Designing a small binder for glutathione transferase GstA

How can one small protein fit a surface that mixes greasy side chains, charged groups and exposed backbone? This site on the bacterial enzyme GstA poses that problem: covering nonpolar surface is favorable, but polar groups that lose their water need new partners. All structures and binding outcomes here are computed, not measured.

Target sequence: MDLFFAPMSCSLATRIALYESGQDADFHRVALADKTVEDGRDYWTINPKGQVPALITDDGIVITEGPAVLQYVADRAPETRLAPAAGTTARYELQTWLNYISSEIHKYIYFTIFNPESPEEARRYAREVAAPKRYEFLARHLAGRDFLVGEDFTVADAYLTVTLNWAQPGGIDLSRWPALTDYHRRMAARPAVARAISEEAKLREAS

Starting binder, 73 residues: MSQEFKDKALAQYEALKDEFEPYKDIDPDDIPEGDEEGDELEALVALANFFLWFLDLLKTGPPEEIFLIFGGN

Predicted starting complex, target first:
């Protein structure tokens, strides 16, 4: 299978999931400003939304949107428990977290902060009101838990971890929420997570 | 991220880079697994690599690249 990614973007969650499950993929770097693949292909012909991640399955099916790609990766290796079995209550719990991270954390907070067209008042609201409200909720949920869902690392933890990396660049001090700070450190200490971050960090330096 | 925000972030990150530079060359695969010291070092290495990567992006990348990576992809 083929993963289209940009270093340290939300596509890092898919790399983490692949490493956590011991699955192989061909990784294709996308220049997001130009919408080109590093090998010269026009990225618009691969994903008409021009976004990462995009995954091409061995059967040639194109899957877009991080939460869908993550569940596909997890379901190829169900023994790794990266997602609860489809149709179970726990799978719906996973899906609530994937949707929450995508909409409430990634887009509502970080899209607003990083968009050059955002009014400064909107960025301040995202940093000072929206993020603390959501991080207080996450911190309460994670108190006494190792992971977002059940007793296993899942693709929701992969996605949340990647968005927590963005807090410092976004001007949000995670030390305000000790449960989130401790969670982020525990996730970063996982060998697959540490490997994924370090390998993508080298790609910026090499280019 | 506005150019003004990028410039402020760059100044803050440059002030902190010496704290993170010692971790740049540590290979995560060389860190012993399964004890508290190894786990703490592994997290520090990963997060330092992310920090130093972001610092390089601030120095060399256009402002829209940061948006496209973190928020707009």
């Amino acid at each position: 299978m083929d993963l289209f990614f940009a270093p340290m973007s939300c596509s890092l969650a898919t790399r983490i999931a692949l490493y956590e499950s011991g699955q192989d993929a061909d990784f294709h770097r996308v220049a997001l400003a130009d919408k080109t693949v590093e090998d010269g292909r026009d990225y618009w012909t691969i994903n008409p939304k021009g976004q990462v991640p995009a995954l091409i399955t061995d059967d040639g099916i194109v899957i877009t949107e991080g939460p869908a790609v993550l569940q596909y990766v997890a379901d190829r290796a169900p023994e790794t428990r990266l997602a609860p079995a489809a149709g179970t209550t726990a799978r719906y719990e996973l899906q609530t977290w994937l949707n929450y991270i995508s909409s409430e954390i990634h887009k509502y907070i970080y899209f607003t902060i990083f968009n050059p067209e955002s009014p400064e008042e909107a960025r301040r609201y995202a940093r000072e009101v929206a993020a603390p409200k959501r991080y207080e909720f996450l911190a309460r949920h994670l108190a006494g838990r190792d992971f977002l869902v059940g007793e296993d690392f899942t693709v929701a933890d992969a996605y949340l971890t990647v968005t927590l990396n963005w807090a410092q660049p976004g001007g949000i001090d995670l030390s305000r929420w000790p449960a989130l700070t401790d969670y982020h450190r525990r996730m970063a200490a996982r060998p697959a997570v540490a490997r994924a971050i370090s390998e993508e960090a080298k790609l910026r330096e090499a280019s | 991220m506005s150019q003004e925000f990028k410039d402020k972030a760059l100044a803050q990150y440059e002030a902190l880079k010496d704290e993170f530079e010692p971790y740049k060359d540590i290979d995560p695969d060389d860190i012993p697994e399964g004890d508290e010291e190894g786990d703490e070092l592994e997290a520090l290495v990963a997060l330092a690599n992310f920090f130093l990567w972001f610092l390089d992006l601030l120095k060399t990348g256009p402002p829209e690249e940061i948006f496209l990576i973190f928020g707009g992809n």

Mutations are made in the working design, the best binder so far, which is initially the starting sequence.

Is my colleague right that histidine in place of Phe50 weakens binding? Prediction: Yes. Phe50, in the binder's second helix, lies against target Met8, Asn165 and Pro169. The mutant has no reliably modelled binding arrangement, so its contacts are unknown. A smaller, more polar ring plausibly suits this largely nonpolar patch less well.

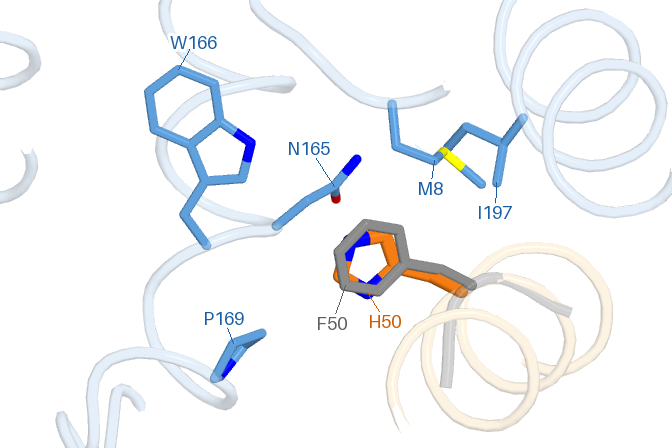
Histidine (orange) in place of Phe50 (gray), with target residues including Met8, Asn165 and Pro169 in blue. Only one of the repeated predictions is pictured each time, with dashes for its possible hydrogen bonds; the discussion ignores those that don't recur across predictions.

True or false: methionine in place of Gly71 changes binding very little. Prediction: True. This third-helix position keeps its backbone hydrogen bond to target Lys107, while methionine reaches target His106, Tyr110, Phe111 and Trp166. The binder's tail also trades partners, perhaps offsetting the added packing.

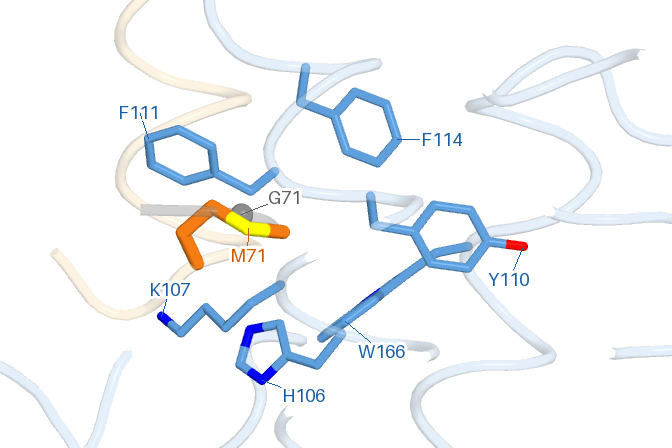
Methionine in place of Gly71, near target His106, Lys107, Tyr110, Phe111 and Trp166.

What is expected from leucine in place of Met1 together with isoleucine in place of Phe70? Prediction: Probably diminished binding. Met1 touches target Phe114 and hydrogen-bonds to it backbone to backbone. Phe70, in the third helix, nestles against target Phe114, Trp166 and Pro169. The mutant cannot be placed with confidence. Losing the aromatic ring is a plausible cause, but the two effects cannot be separated.

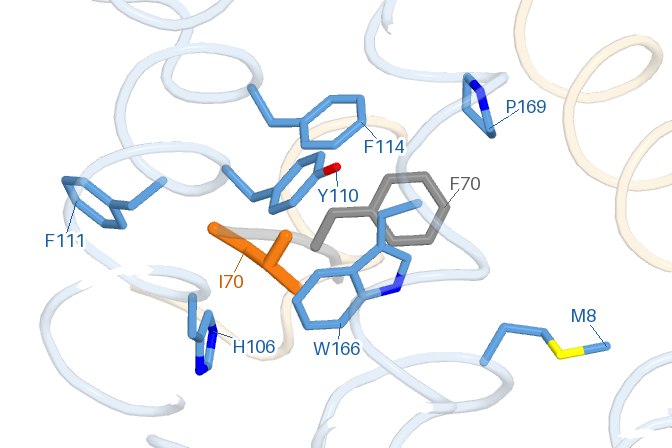
Isoleucine in place of Phe70, near target Phe114, Trp166 and Pro169.

Is binding preserved, improved or reduced with threonine in place of Gly72? Prediction: Preserved. The tail glycine only grazes the target. Threonine meets target Leu32 and Val52 and hydrogen-bonds to the latter's backbone. Meanwhile binder Asn73 rearranges its contacts and binder Phe70 leaves target Pro169, so gains and losses may cancel.

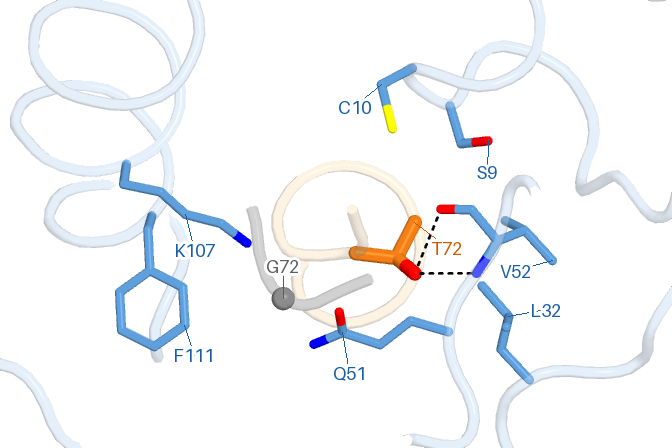
Threonine in place of Gly72, near target Leu32, Gln51 and Val52.

Does phenylalanine in place of Leu47 compromise binding? Prediction: No, it is a large improvement. From the second helix, leucine rests on target Ala188, whereas phenylalanine also reaches target His184 and Arg185. Some neighboring contacts shift, but the likely explanation is that the broad ring covers more of this target helix. Phe47 joins the working design.

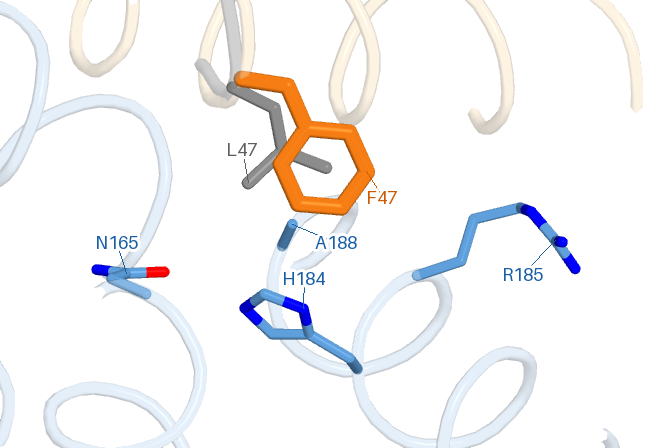
Phenylalanine in place of Leu47, near target His184, Arg185 and Ala188.

Could arginine in place of Glu42 boost affinity? Prediction: Yes, likely by a wide margin. This second-helix glutamate touches target Ala189 and Ala194. Arginine keeps both, adds target Pro191 and hydrogen-bonds to the Ala189 backbone. Unlike glutamate, it can donate to a backbone carbonyl, which probably helps. Binder Asp29 also meets target Arg195. Arg42 is carried forward.

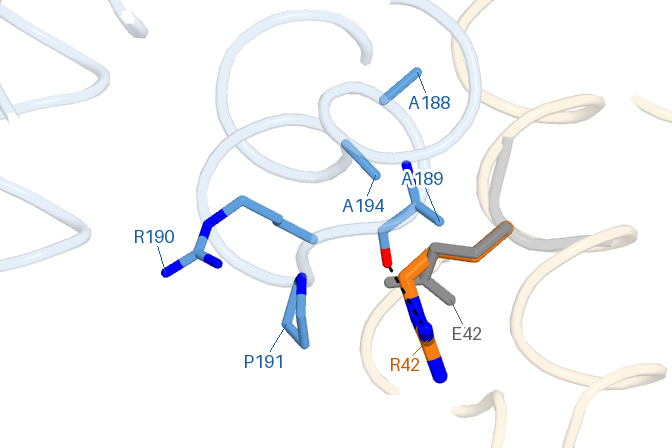
Arginine in place of Glu42, near target Ala189, Pro191 and Ala194.

My colleague expects tyrosine in place of Phe5 to weaken binding; do you agree? Prediction: No, binding is comparable. Phe5, in the first helix, lies against target Arg127, Pro169, Gly170 and Gly171. Tyrosine exchanges that packing for a hydrogen bond to the Pro169 backbone, apparently an even trade.

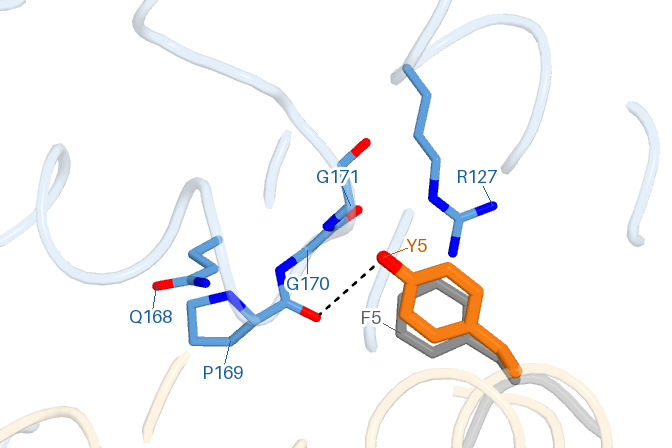
Tyrosine in place of Phe5, near target Arg127 and Pro169.

True or false: histidine in place of Asn73 makes little difference to binding. Prediction: True. The terminal asparagine touches target Leu32, Gln51 and Val52, and its backbone hydrogen-bonds to target Lys107. Histidine instead bonds through its backbone to target Lys35. The chain end may have several similarly favorable arrangements.

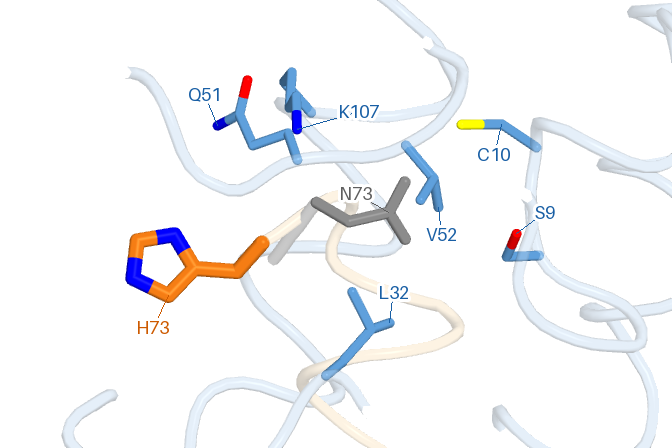
Histidine in place of Asn73, near target Leu32, Gln51, Val52 and Lys107.

What is the expected outcome of isoleucine in place of Phe67? Prediction: Probably weaker binding. This third-helix ring spans target Phe111, Phe114, Asn115 and Pro116. Isoleucine retains all but Phe111, suggesting that this contact between aromatic side chains matters. Binder Asn73 also loses its hydrogen bond to target Lys107. Phe67 stays.

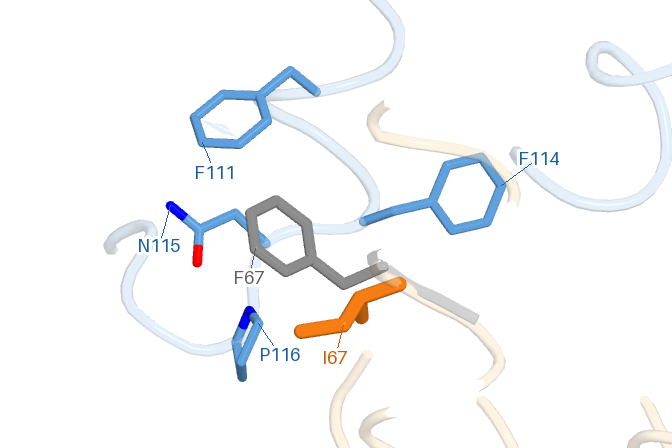
Isoleucine in place of Phe67, near target Phe111, Phe114, Asn115 and Pro116.

Is binding preserved, improved or reduced with glutamate in place of Phe5 and glutamine in place of Asn49? Prediction: Improved. Glu5 replaces the ring's packing with salt bridges to target Arg123 and Arg127. In the second helix, Gln49 hydrogen-bonds to target Ser198, where asparagine bonds to target Lys202. Binder Met1 adds a backbone hydrogen bond with target Ile113. Charge pairing plausibly contributes, though neither mutation is tested alone. Both enter the working design.

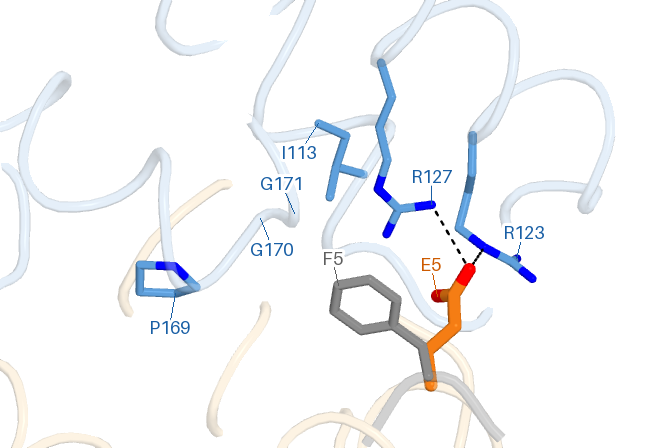
Glutamate in place of Phe5, near target Ile113, Arg123 and Arg127.

Does alanine in place of Gly61 compromise binding? Prediction: No, it is an improvement. Neither loop residue makes lasting contact with the target. Elsewhere, binder Glu65 gains target Ala33 and binder Phe70 loses target Pro169, which hardly explains the result. Alanine may stiffen the loop before the third helix. Ala61 is kept.

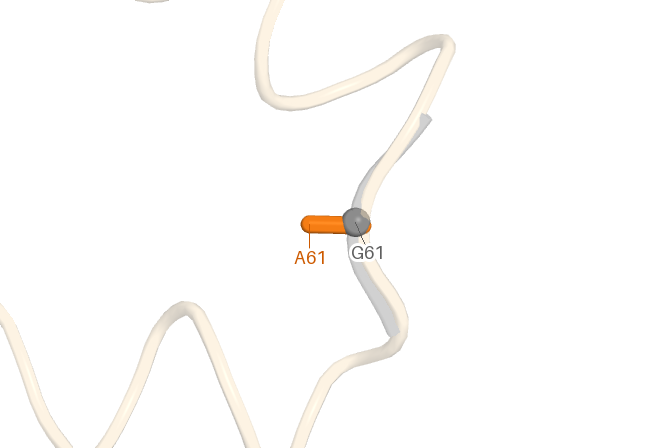
Alanine in place of Gly61, with no target residue close enough to show.

Could aspartate in place of Ser2, with proline in place of Glu33, boost affinity? Prediction: No, it likely stays level. Both positions lie in loops. Asp2 turns a glancing contact with target Arg123 into a salt bridge, while Pro33 gives up glutamate's contact with target Pro191. The effects may cancel, or both may be small.

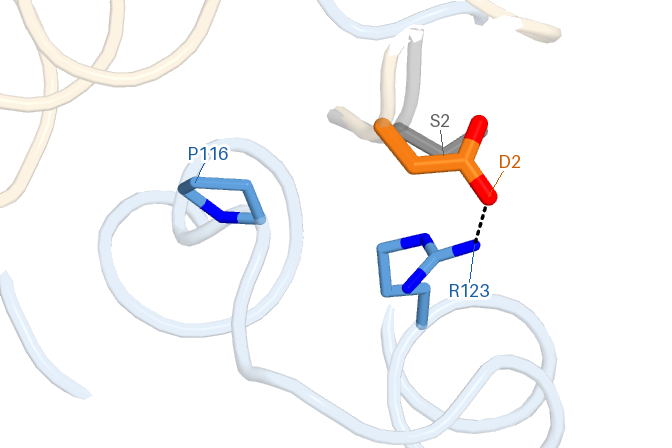
Aspartate in place of Ser2, near target Pro116 and Arg123.

Is it true, as my colleague thinks, that asparagine in place of Asp39 gives poorer binding? Prediction: No, binding is comparable. This second-helix aspartate just brushes target Ala189, and asparagine settles against it. Neither the charge nor the closer contact seems to matter much.

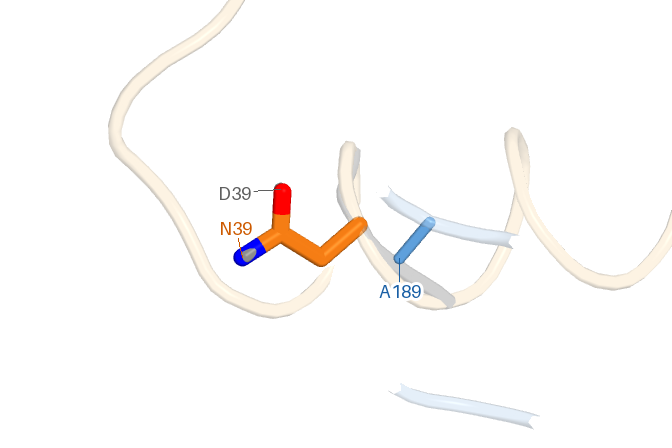
Asparagine in place of Asp39, beside target Ala189.

True or false: serine in place of Thr60 leaves binding much the same. Prediction: True. In the working design, this threonine at the end of the second helix has no persistent target partner, and serine only skims target Glu205. Removing a methyl group here apparently costs little.

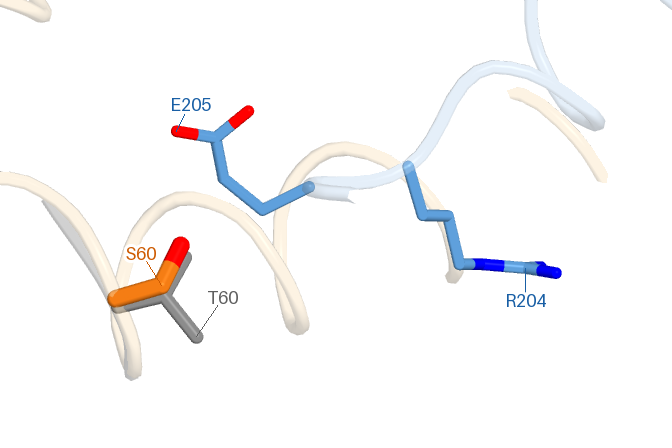
Serine in place of Thr60, near target Arg204 and Glu205.

What should we expect from valine in place of Phe51? Prediction: Probably unchanged binding. Either second-helix side chain scarcely reaches target Gln168, so this ring seems dispensable at the interface. Binder Phe70 regains target Pro169 but loses its backbone hydrogen bond to target His106.

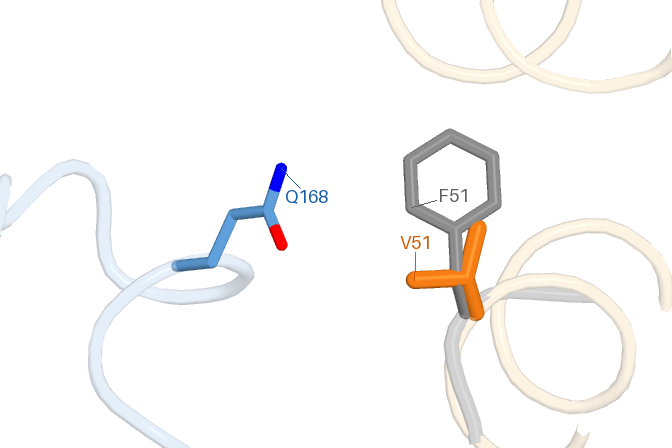
Valine in place of Phe51, near target Gln168.

Is binding preserved, improved or reduced with tyrosine in place of Gly71? Prediction: Preserved. Tyrosine keeps the backbone hydrogen bond to target Lys107 and leans on target Gln51 and Phe111. The tail gains hydrogen bonds, but binder Tyr13, Pro63 and Asn73 lose packing contacts. As with methionine, added bulk seems to rearrange the interface without net benefit.

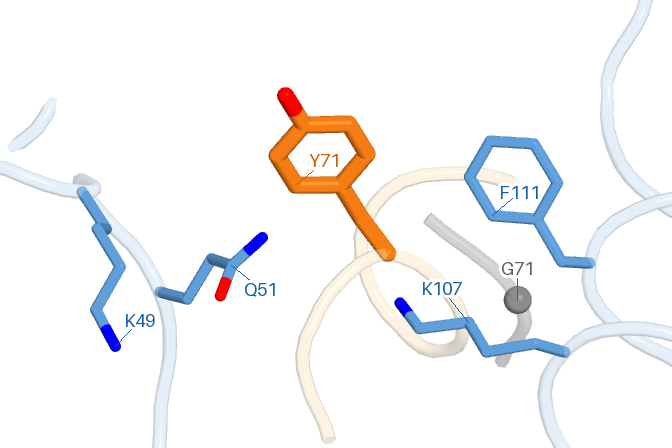
Tyrosine in place of Gly71, with the old binder laid onto the new pose, near target Gln51, Lys107 and Phe111.

The best design overall carries Glu5, Arg42, Phe47, Gln49 and Ala61, and is predicted to bind far better than the start.

Final sequence: MSQEEKDKALAQYEALKDEFEPYKDIDPDDIPEGDEEGDELRALVAFAQFFLWFLDLLKTAPPEEIFLIFGGN

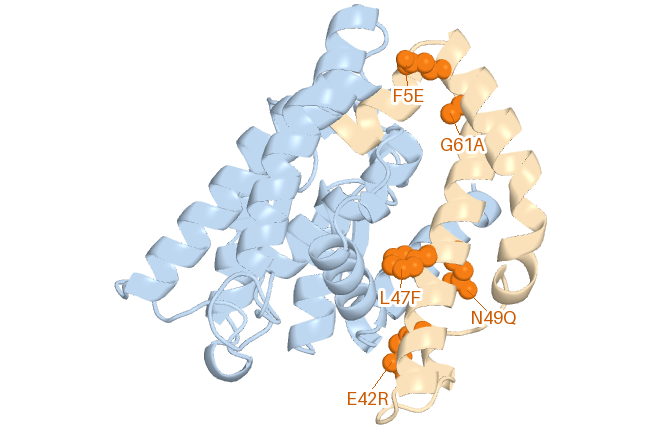
The final complex, with the target pale blue, the binder pale orange and side chains that differ from the start as orange spheres.

The predictions favor a binder with aromatic side chains on the target's nonpolar patches: Phe47 against target His184, Arg185 and Ala188, Phe50 against target Met8 and Pro169, and Phe67 reaching target Phe111. Binder Trp53 and Phe70 also sit in the interface, though the former is untested and the latter is changed only in a pair.

Around these rings, they favor a long hydrogen-bond donor, arginine, at binder position 42 facing the backbone of target Ala189, and alanine over glycine at loop position 61. They also favor, as a combination, glutamate at binder position 5 facing target Arg123 and Arg127 and glutamine at 49 facing target Ser198. They argue against a smaller polar ring at 50, isoleucine at 67, and leucine at 1 paired with isoleucine at 70. Larger side chains tried at binder positions 71 to 73 make new contacts but bring no predicted gain in binding.